# Substitutions in an antibody Fv against an Mrr domain protein

The target is a restriction endonuclease type IV Mrr domain-containing protein.

Target sequence: MASKSKAKGNRFEKECVDIAEQHGFAAKRAWGSDGRSLGMSPEVDIIVDYLLNEDTSRTMKVQCKVRKSIASYLLPPDDCDITLIKQDRGEIYATIRYKDLLELIQLTFQLNK

Starting Fv, with heavy (HC) and light (LC) chains each numbered sequentially: VH: QVQLQQSGADLVRPGASVKLSCTASGFISITDKIHWVKQRPEQGLEWIGRILLSLLSAKYAPKFQDKATLTADTSSNTAYLQLSSLTSEDTAVYYCGRFSIKDSWGQGTTLTVSS VL: DIVMTQSQKLMSTSVGDRVSITCKASQIVDDQVAWYQQKPGQSPKPLIYLASFRFTGVPDRFTGSGSGTDFTLTINNVQSDDLADYFCLQQYGLPLTFGAGTKLELK

A model of the two together, with the target as the first chain:
């Protein structure tokens, strides 16, 4: 049971890295091949390099979670690009499709080059 | 993994120019830059500049602006460092490198400028 | 230019010790600091980037810490293979700048 859940999480992390690389970004898992943390906090699962402009590179630290189901109100419906969510008295968070986020980062670089 | 293979050691006379090469193998992303670094024992490591491979856009440290020219040939994944008007101060080991999350360095090229 | 200062040029240690090598930036560089190991006649070997993130294959006895201006590379349980020069690099802004290095040697 724990081994299957860990394997599912590891495959999802690799999938997220692969998708980032398919979009032209450098990316890697925050965990070693032996399952040891590479020194990041335990919540960071993958790292993606991106350009703000020609001179400035930055890294995006990403947590990856995979579940059997996700409450539908957290997910953007087909006609929405983003869902905004808030706990009472809390911060506003946004959900966006991963590929759309990567495309926005690509477009930001194109506009700022 | 990207690996960087540099050209061999070179012995040149003062006043000449030299062109050093650095060939990248493996995956090249839109974020990839090839950096050039000069190393002398008493001066440590000095960043010369970098070329952004996706745009062939070069930037230089101010002290190397009139000394160095960075170019690249995308068809061969090869970056070049040209050094002009060589003096004994240009005698050093020169490295190319990628930095950030997929950091790697070439093996270094020893340049000797001797009368 | 951003100056990276390694105040300790030479550190003497014994096998099994814990050592800490420091690097201070002249302005805030967030976490955009890398650490390298270099042995004579070799190119630098990357150890750490993003101040604390180990590259694959780097032993976990090497840890990086810090953000802003103050950065530390800690080597736990020093081995004889760890005797080398160590230097930091800031990747926050151009020109990129290196620390002058700290040599780690046996007592």
């Amino acid at each position: 049971m724990a081994s299957k859940s860990k394997a599912k999480g590891n495959r999802f992390e690799k999938e997220c890295v692969d998708i980032a690389e398919q979009h032209g970004f450098a990316a890697k898992r925050a965990w070693g091949s032996d399952g040891r943390s590479l020194g990041m906090s335990p919540e960071v699962d993958i790292i993606v390099d991106y350009l703000l402009n020609e001179d400035t590179s930055r890294t995006m630290k990403v947590q990856c979670k995979v579940r059997k189901s996700i409450a539908s109100y957290l997910l953007p419906p087909d006609d929405c690009d983003i869902t905004l969510i808030k706990q009472d008295r809390g911060e506003i968070y946004a959900t966006i499709r991963y590929k759309d986020l990567l495309e926005l980062i690509q477009l930001t670089f194109q506009l700022n080059k | 993994q990207v690996q960087l293979q540099q050209s061999g050691a070179d012995l040149v006379r003062p006043g000449a120019s030299v062109k050093l090469s650095c060939t990248a193998s493996g995956f090249i992303s839109i974020t990839d830059k090839i950096h050039w670094v000069k190393q002398r024992p008493e001066q440590g490591l000095e960043w010369i500049g970098r070329i952004l491979l996706s745009l062939l856009s070069a930037k230089y440290a101010p002290k190397f602006q009139d000394k160095a020219t960075l170019t690249a040939d995308t068809s061969s994944n090869t970056a070049y460092l040209q050094l002009s008007s060589l003096t004994s101060e240009d005698t050093a080991v020169y490295y190319c490198g990628r930095f950030s999350i997929k950091d790697s360095w070439g093996q270094g090229t020893t340049l000797t400028v001797s009368s | 230019d951003i100056v990276m200062t390694q105040s300790q040029k030479l550190m003497s240690t014994s096998v099994g010790d814990r050592v800490s090598i420091t690097c201070k930036a002249s302005q805030i560089v967030d976490d955009q600091v890398a650490w390298y190991q270099q042995k004579p006649g070799q190119s630098p070997k990357p150890l750490i980037y993003l101040a604390s993130f180990r590259f694959t294959g780097v032993p976990d006895r090497f840890t990086g810490s810090g953000s802003g201006t103050d950065f530390t590379l800690t080597i736990n349980n020093v081995q004889s293979d760890d005797l080398a020069d160590y230097f930091c690099l800031q990747q926050y802004g151009l020109p990129l700048t290196f620390g002058a290095g700290t040599k780690l040697e046996l007592k």

All structures and binding outcomes here are computed predictions, not measurements.

## LC Q32D+F53Y+Q91Y

In the starting design, LC Phe53 rests against target Lys28, Ala30, Leu38, Met40 and Ile47. LC Gln32 grazes target Ser57, and LC Gln91 makes no lasting contact. In this mutant, the predicted hold on the target is weaker, so the starting design remains the current lead. No reliable pose emerges to show which substitution is responsible.

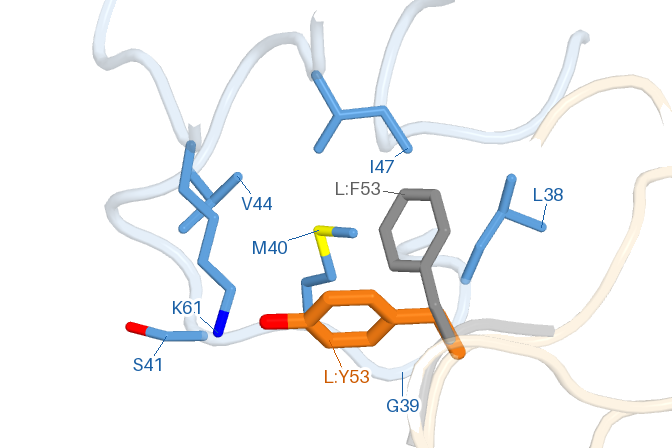
LC F53Y, with the old side chain gray, the new one orange, and target residues including Leu38, Met40 and Ile47 blue. Only one of the repeated predictions is pictured each time, with dashes for its possible hydrogen bonds; the text follows the consensus of the predictions, so the two can differ.

## LC Q32Y+F53M

LC Gln32, at the edge of target Ser57, becomes tyrosine, while LC Phe53, on the largely hydrophobic patch around target Leu38, becomes methionine. The computed binding verdict is strongly favorable, and this mutant becomes the current lead.

Tyr32 lies against target Arg58 and hydrogen-bonds to the Thr59 backbone, while Met53 keeps the phenylalanine's partners. LC Tyr92 gains a backbone hydrogen bond to target Arg58, and HC Ile101 loses one to target Lys28. Tyrosine's reach plausibly helps, although the two substitutions are not separated here.

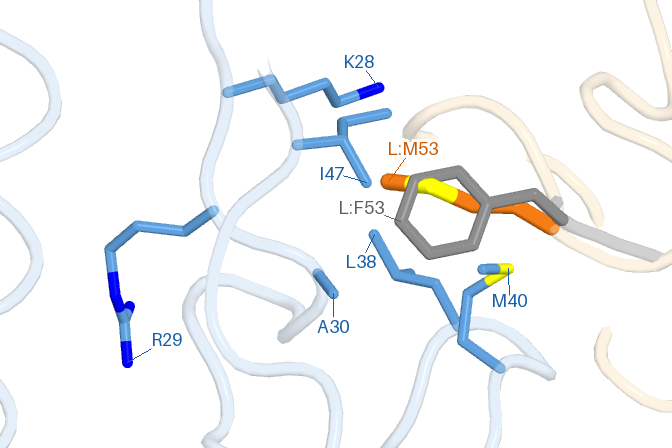
LC F53M with target Lys28, Ala30, Leu38, Met40 and Ile47.

## LC Y32E

Glutamate replaces LC Tyr32, which contacts target Arg58 and Thr59. With Y32E, the modelled hold loosens relative to the current lead. Glu32 only brushes target Ser57 and forms no salt bridge with Arg58. The hydrogen bonds from LC Tyr92 to target Arg58 and from HC Ser100 to target Asp49 also disappear. Packing against this arginine appears more useful than offering it an opposite charge.

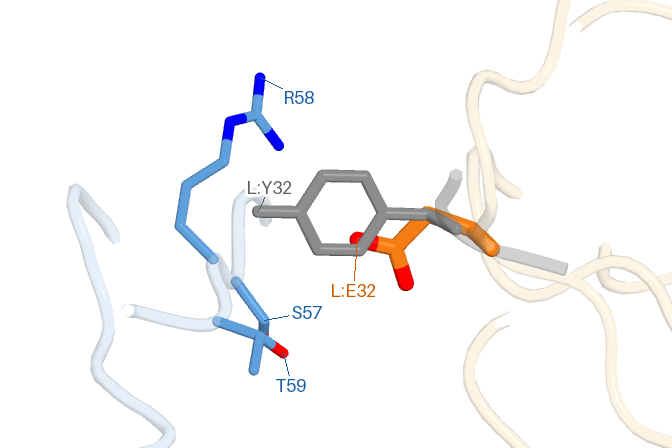
LC Y32E with target Ser57, Arg58 and Thr59.

## LC S52D+Y92L

LC Ser52 skims target Leu38, Gly39 and Met40, and LC Tyr92 both packs against and hydrogen-bonds to target Arg58. Computationally, the mutant binds much less favorably than the current lead. Asp52 meets target Met40, but Leu92 scarcely reaches Arg58, and LC Asp60 loses its salt bridge to target Arg36. Either the missing ring or a charge beside a hydrophobic residue could be responsible.

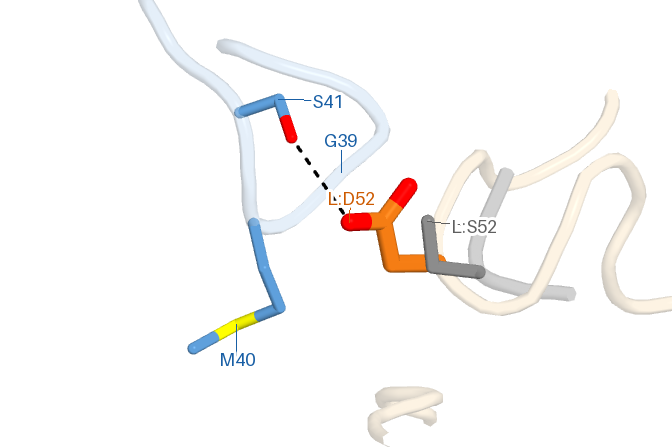
LC S52D with target Gly39, Met40 and Ser41.

## LC M53Y

LC Met53 covers target Lys28, Ala30, Leu38, Met40 and Ile47. In the M53Y mutant, predicted binding is essentially unchanged, and methionine stays. Tyr53 contacts target Ala30, Gly39, Val44 and Ile47. LC Tyr49 loses hydrogen bonds to target Asp49 and Thr59, while HC Thr31 and Ile101 gain them to target Ala26 and Lys28, respectively. These changes may offset one another.

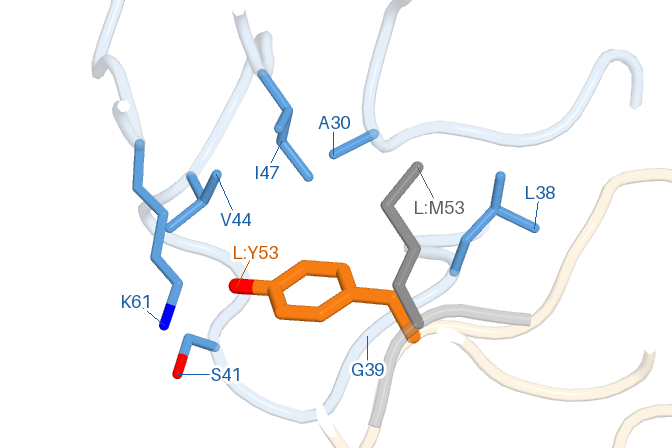
LC M53Y with target Ala30, Gly39, Val44 and Ile47.

## LC Y32N+Y92F+L94Y

LC Tyr32 and Tyr92 both engage target Arg58, and LC Leu94 touches target Asp55. The predicted verdict on this combination is unfavorable against the current lead. Tyr94 keeps the Asp55 contact, but neither Asn32 nor Phe92 stays on the target. Loss of packing around Arg58 is the likely cause, and a ring at LC 92 does not preserve it in this setting.

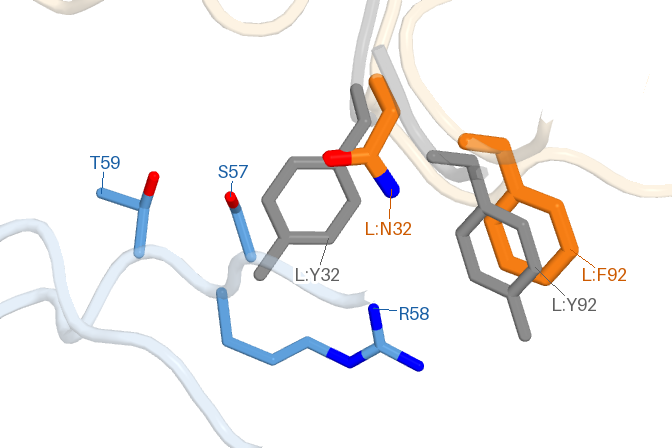
LC Y32N+Y92F with target Ser57, Arg58 and Thr59.

## LC Y32H

Histidine puts a smaller ring in place of LC Tyr32, beside target Arg58 and Thr59. With Y32H, the computed hold loosens sharply. His32 finds no stable partner, and hydrogen bonds from HC Ser100 to target Asp49 and from LC Tyr49 to target Thr59 are lost. Aromatic character alone seems insufficient without tyrosine's length and hydroxyl.

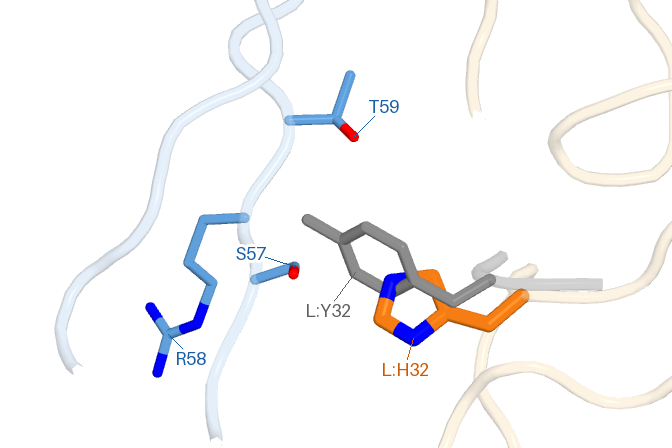
LC Y32H with target Ser57, Arg58 and Thr59.

## HC I30D

HC Ile30 sits against target Gly24, in a loop. Computationally, the I30D mutant binds more favorably than the current lead and replaces it. Asp30 keeps that contact and adds a hydrogen bond between the two backbones. Because this bond needs no particular side chain, and isoleucine makes it in the starting design, the contacts do not fully explain the gain.

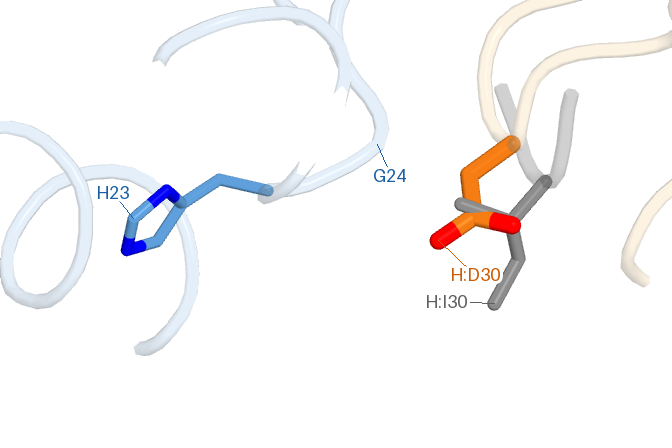
HC I30D with target His23 and Gly24.

## HC S100L + LC S52R

HC Ser100 hydrogen-bonds to target Asp49, and LC Ser52 lightly touches the target loop around Met40. In this mutant, the expected hold is about the same, so the current lead stands. Leu100 trades the hydrogen bond for packing against Asp49, and Arg52 leans on Met40. Added packing may compensate for the lost polar contact.

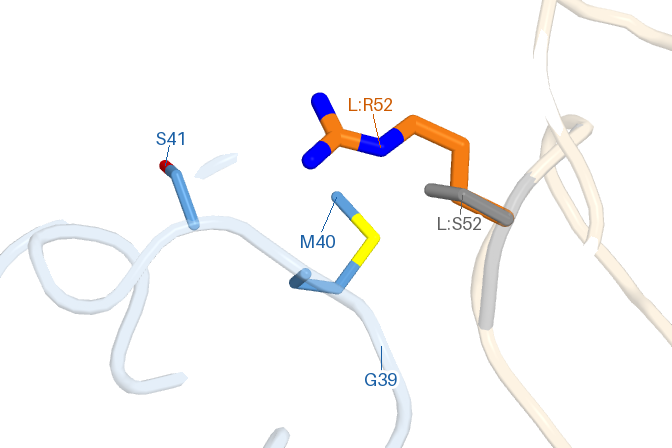
LC S52R with target Gly39, Met40 and Ser41.

## LC R54L+L94K

LC Arg54 hydrogen-bonds to the backbones of target Ser37 and Leu38, while LC Leu94 rests on target Asp55. Here the modelled binding verdict is unfavorable. Leu54 keeps the main-chain bond to Leu38 but loses the bond to Ser37. Lys94 forms a salt bridge with Asp55 as HC Lys59 loses its own, so the new charge pair may merely replace an existing one.

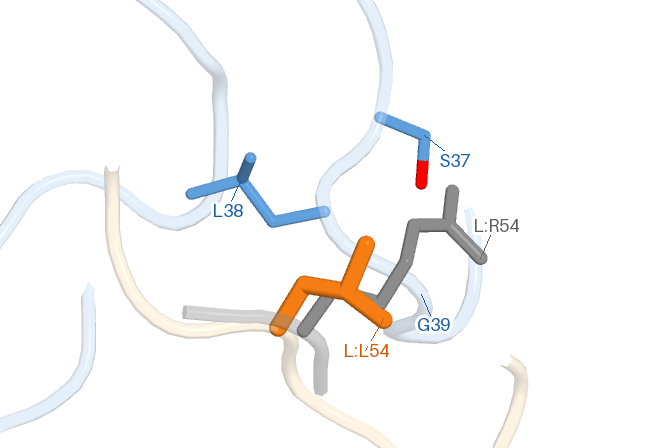
LC R54L with target Ser37, Leu38 and Gly39.

## LC Y32E on the HC Asp30 background

Glutamate again replaces LC Tyr32 at target Arg58 and Thr59, now with HC Asp30 present. The predicted hold loosens greatly. Glu32 makes only glancing contact with target Ser57, and HC Lys33 and Ser100 lose their hydrogen bonds to target Ser57 and Asp49. The tyrosine may therefore help seat both chains.

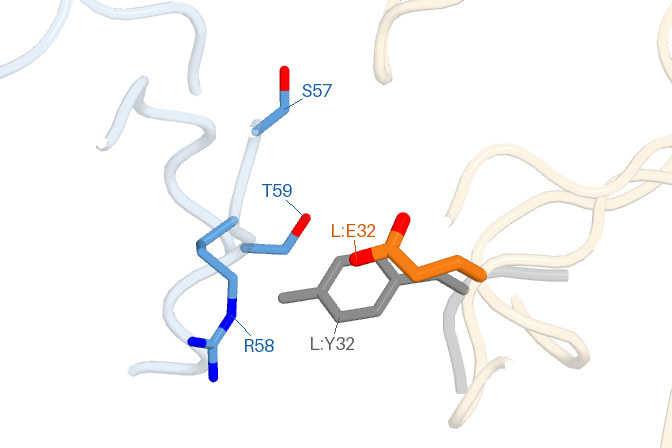
LC Y32E beside target Ser57, Arg58 and Thr59.

## HC K33L+L55E + LC S52I

HC Lys33 hydrogen-bonds to target Ser57, HC Leu55 contacts target Glu54 and Phe109, and LC Ser52 grazes the target's Met40 loop. Computationally, this mutant binds more favorably and becomes the current lead.

Glu55 retains the Phe109 contact and forms a salt bridge with target Lys113, although it lies near the like-charged Glu54. Ile52 and LC Leu50 now pack against Met40, whereas Leu33 hardly touches the target. The charge pair and nonpolar packing plausibly outweigh the losses, which include the LC Asp60 salt bridge to target Arg36, but no substitution can be credited alone.

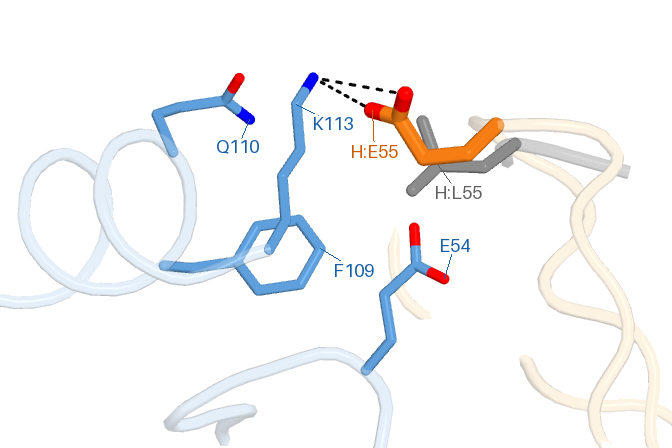
HC L55E with target Glu54, Phe109, Gln110 and Lys113.

## HC S57T + LC Y32E

HC Ser57 hydrogen-bonds to target Glu54, and LC Tyr32 still lies on target Arg58 and Thr59. In this mutant, the modelled hold is weaker than the current lead's. HC Thr57 keeps the hydrogen bond and adds packing, while LC Glu32 only skims the target strand. Given the earlier Y32E mutants, losing tyrosine is the probable cause.

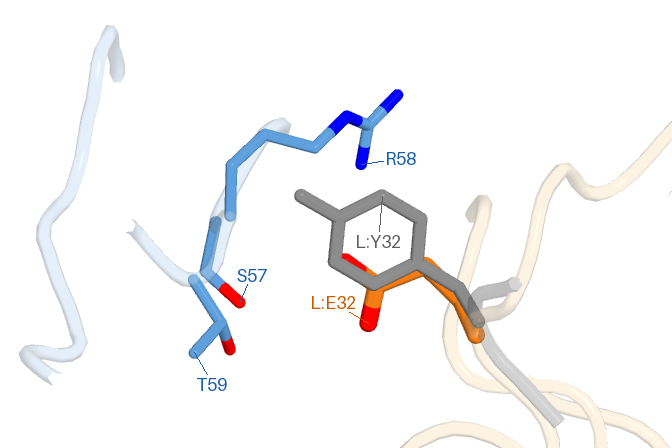
LC Y32E near target Ser57, Arg58 and Thr59.

## HC L33V+K59H

HC Leu33 has marginal contact with target Leu51 and Ser57, and HC Lys59 forms a salt bridge with target Asp55. The computed verdict on the pair is strongly unfavorable. The mutant cannot be placed on the target with confidence, so contacts offer no explanation. A mostly uncharged histidine might forfeit the salt bridge, but valine could also contribute.

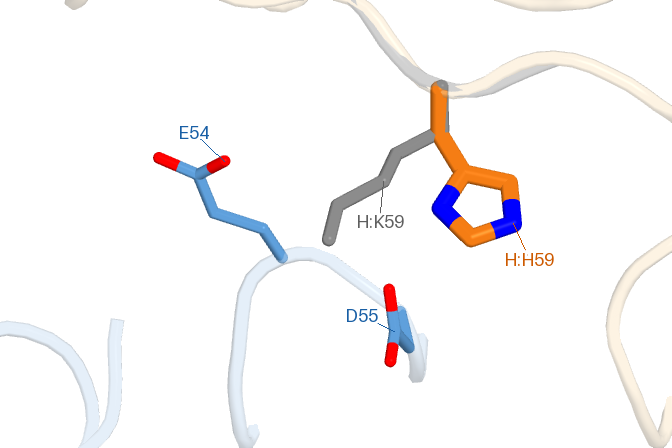
HC K59H, overlaid on the earlier design's pose, with target Glu54 and Asp55.

## HC D30L+K59R

HC Asp30 now only brushes target Gly24, while HC Lys59 pairs with target Asp55. With D30L+K59R, the predicted hold is about unchanged, and the current lead is kept. Leu30 has no persistent contact, and Arg59 forms salt bridges with target Glu54 and Asp55. Both substitutions may be tolerated, or their effects may cancel.

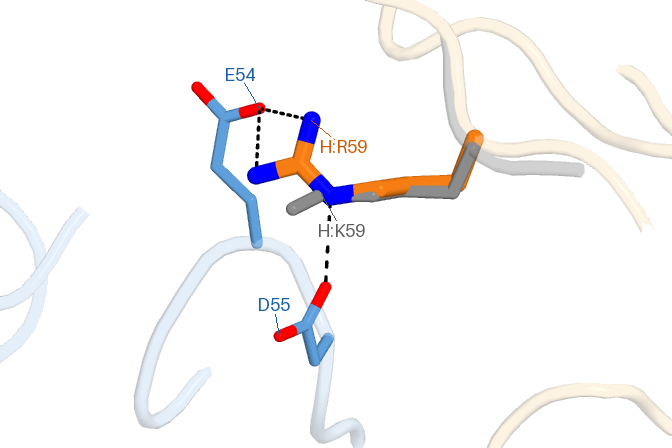
HC K59R with target Glu54 and Asp55.

## HC I30D+K33L+L55E + LC Q32Y+S52I+F53M

The best design overall carries these substitutions. Its interface is modelled with confidence, and it is predicted to bind far better than the starting Fv.

Final sequence: VH: QVQLQQSGADLVRPGASVKLSCTASGFISDTDLIHWVKQRPEQGLEWIGRILLSELSAKYAPKFQDKATLTADTSSNTAYLQLSSLTSEDTAVYYCGRFSIKDSWGQGTTLTVSS VL: DIVMTQSQKLMSTSVGDRVSITCKASQIVDDYVAWYQQKPGQSPKPLIYLAIMRFTGVPDRFTGSGSGTDFTLTINNVQSDDLADYFCLQQYGLPLTFGAGTKLELK

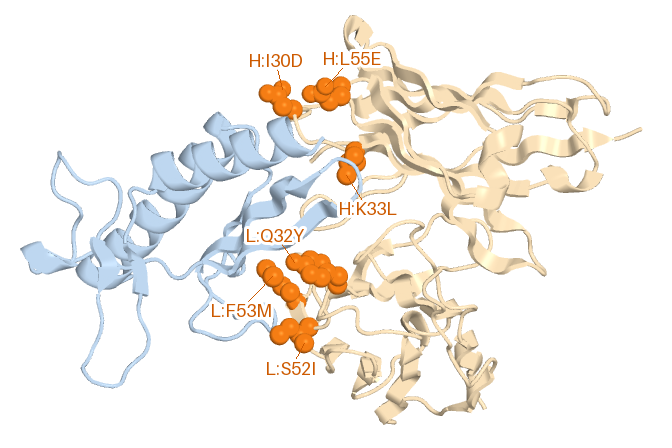
The final complex, with the target pale blue, the binder pale orange and side chains that differ from the start as orange spheres.

The predictions most clearly favor tyrosine at LC 32, packed against target Arg58 and hydrogen-bonded to the Thr59 backbone, with LC Tyr92 alongside. Glutamate and histidine at LC 32 are disfavored, as are the tested combinations that remove Tyr92 or LC Arg54.

Around target Leu38, Met40 and Ile47, the favored design presents nonpolar LC Leu50, Ile52 and Met53, although tyrosine at 53 performs comparably on its own. HC Ile101, never varied, packs against the target strands bearing Lys28 and Ile47.

Elsewhere, the predictions lean toward complementary charges: HC Glu55 near target Lys113, and lysine or arginine at HC 59 near target Asp55. This evidence comes from combined substitutions, and a second positive charge at Asp55 shows no benefit in the one mutant carrying it. At HC 30, aspartate is favored over isoleucine, though the reason remains uncertain.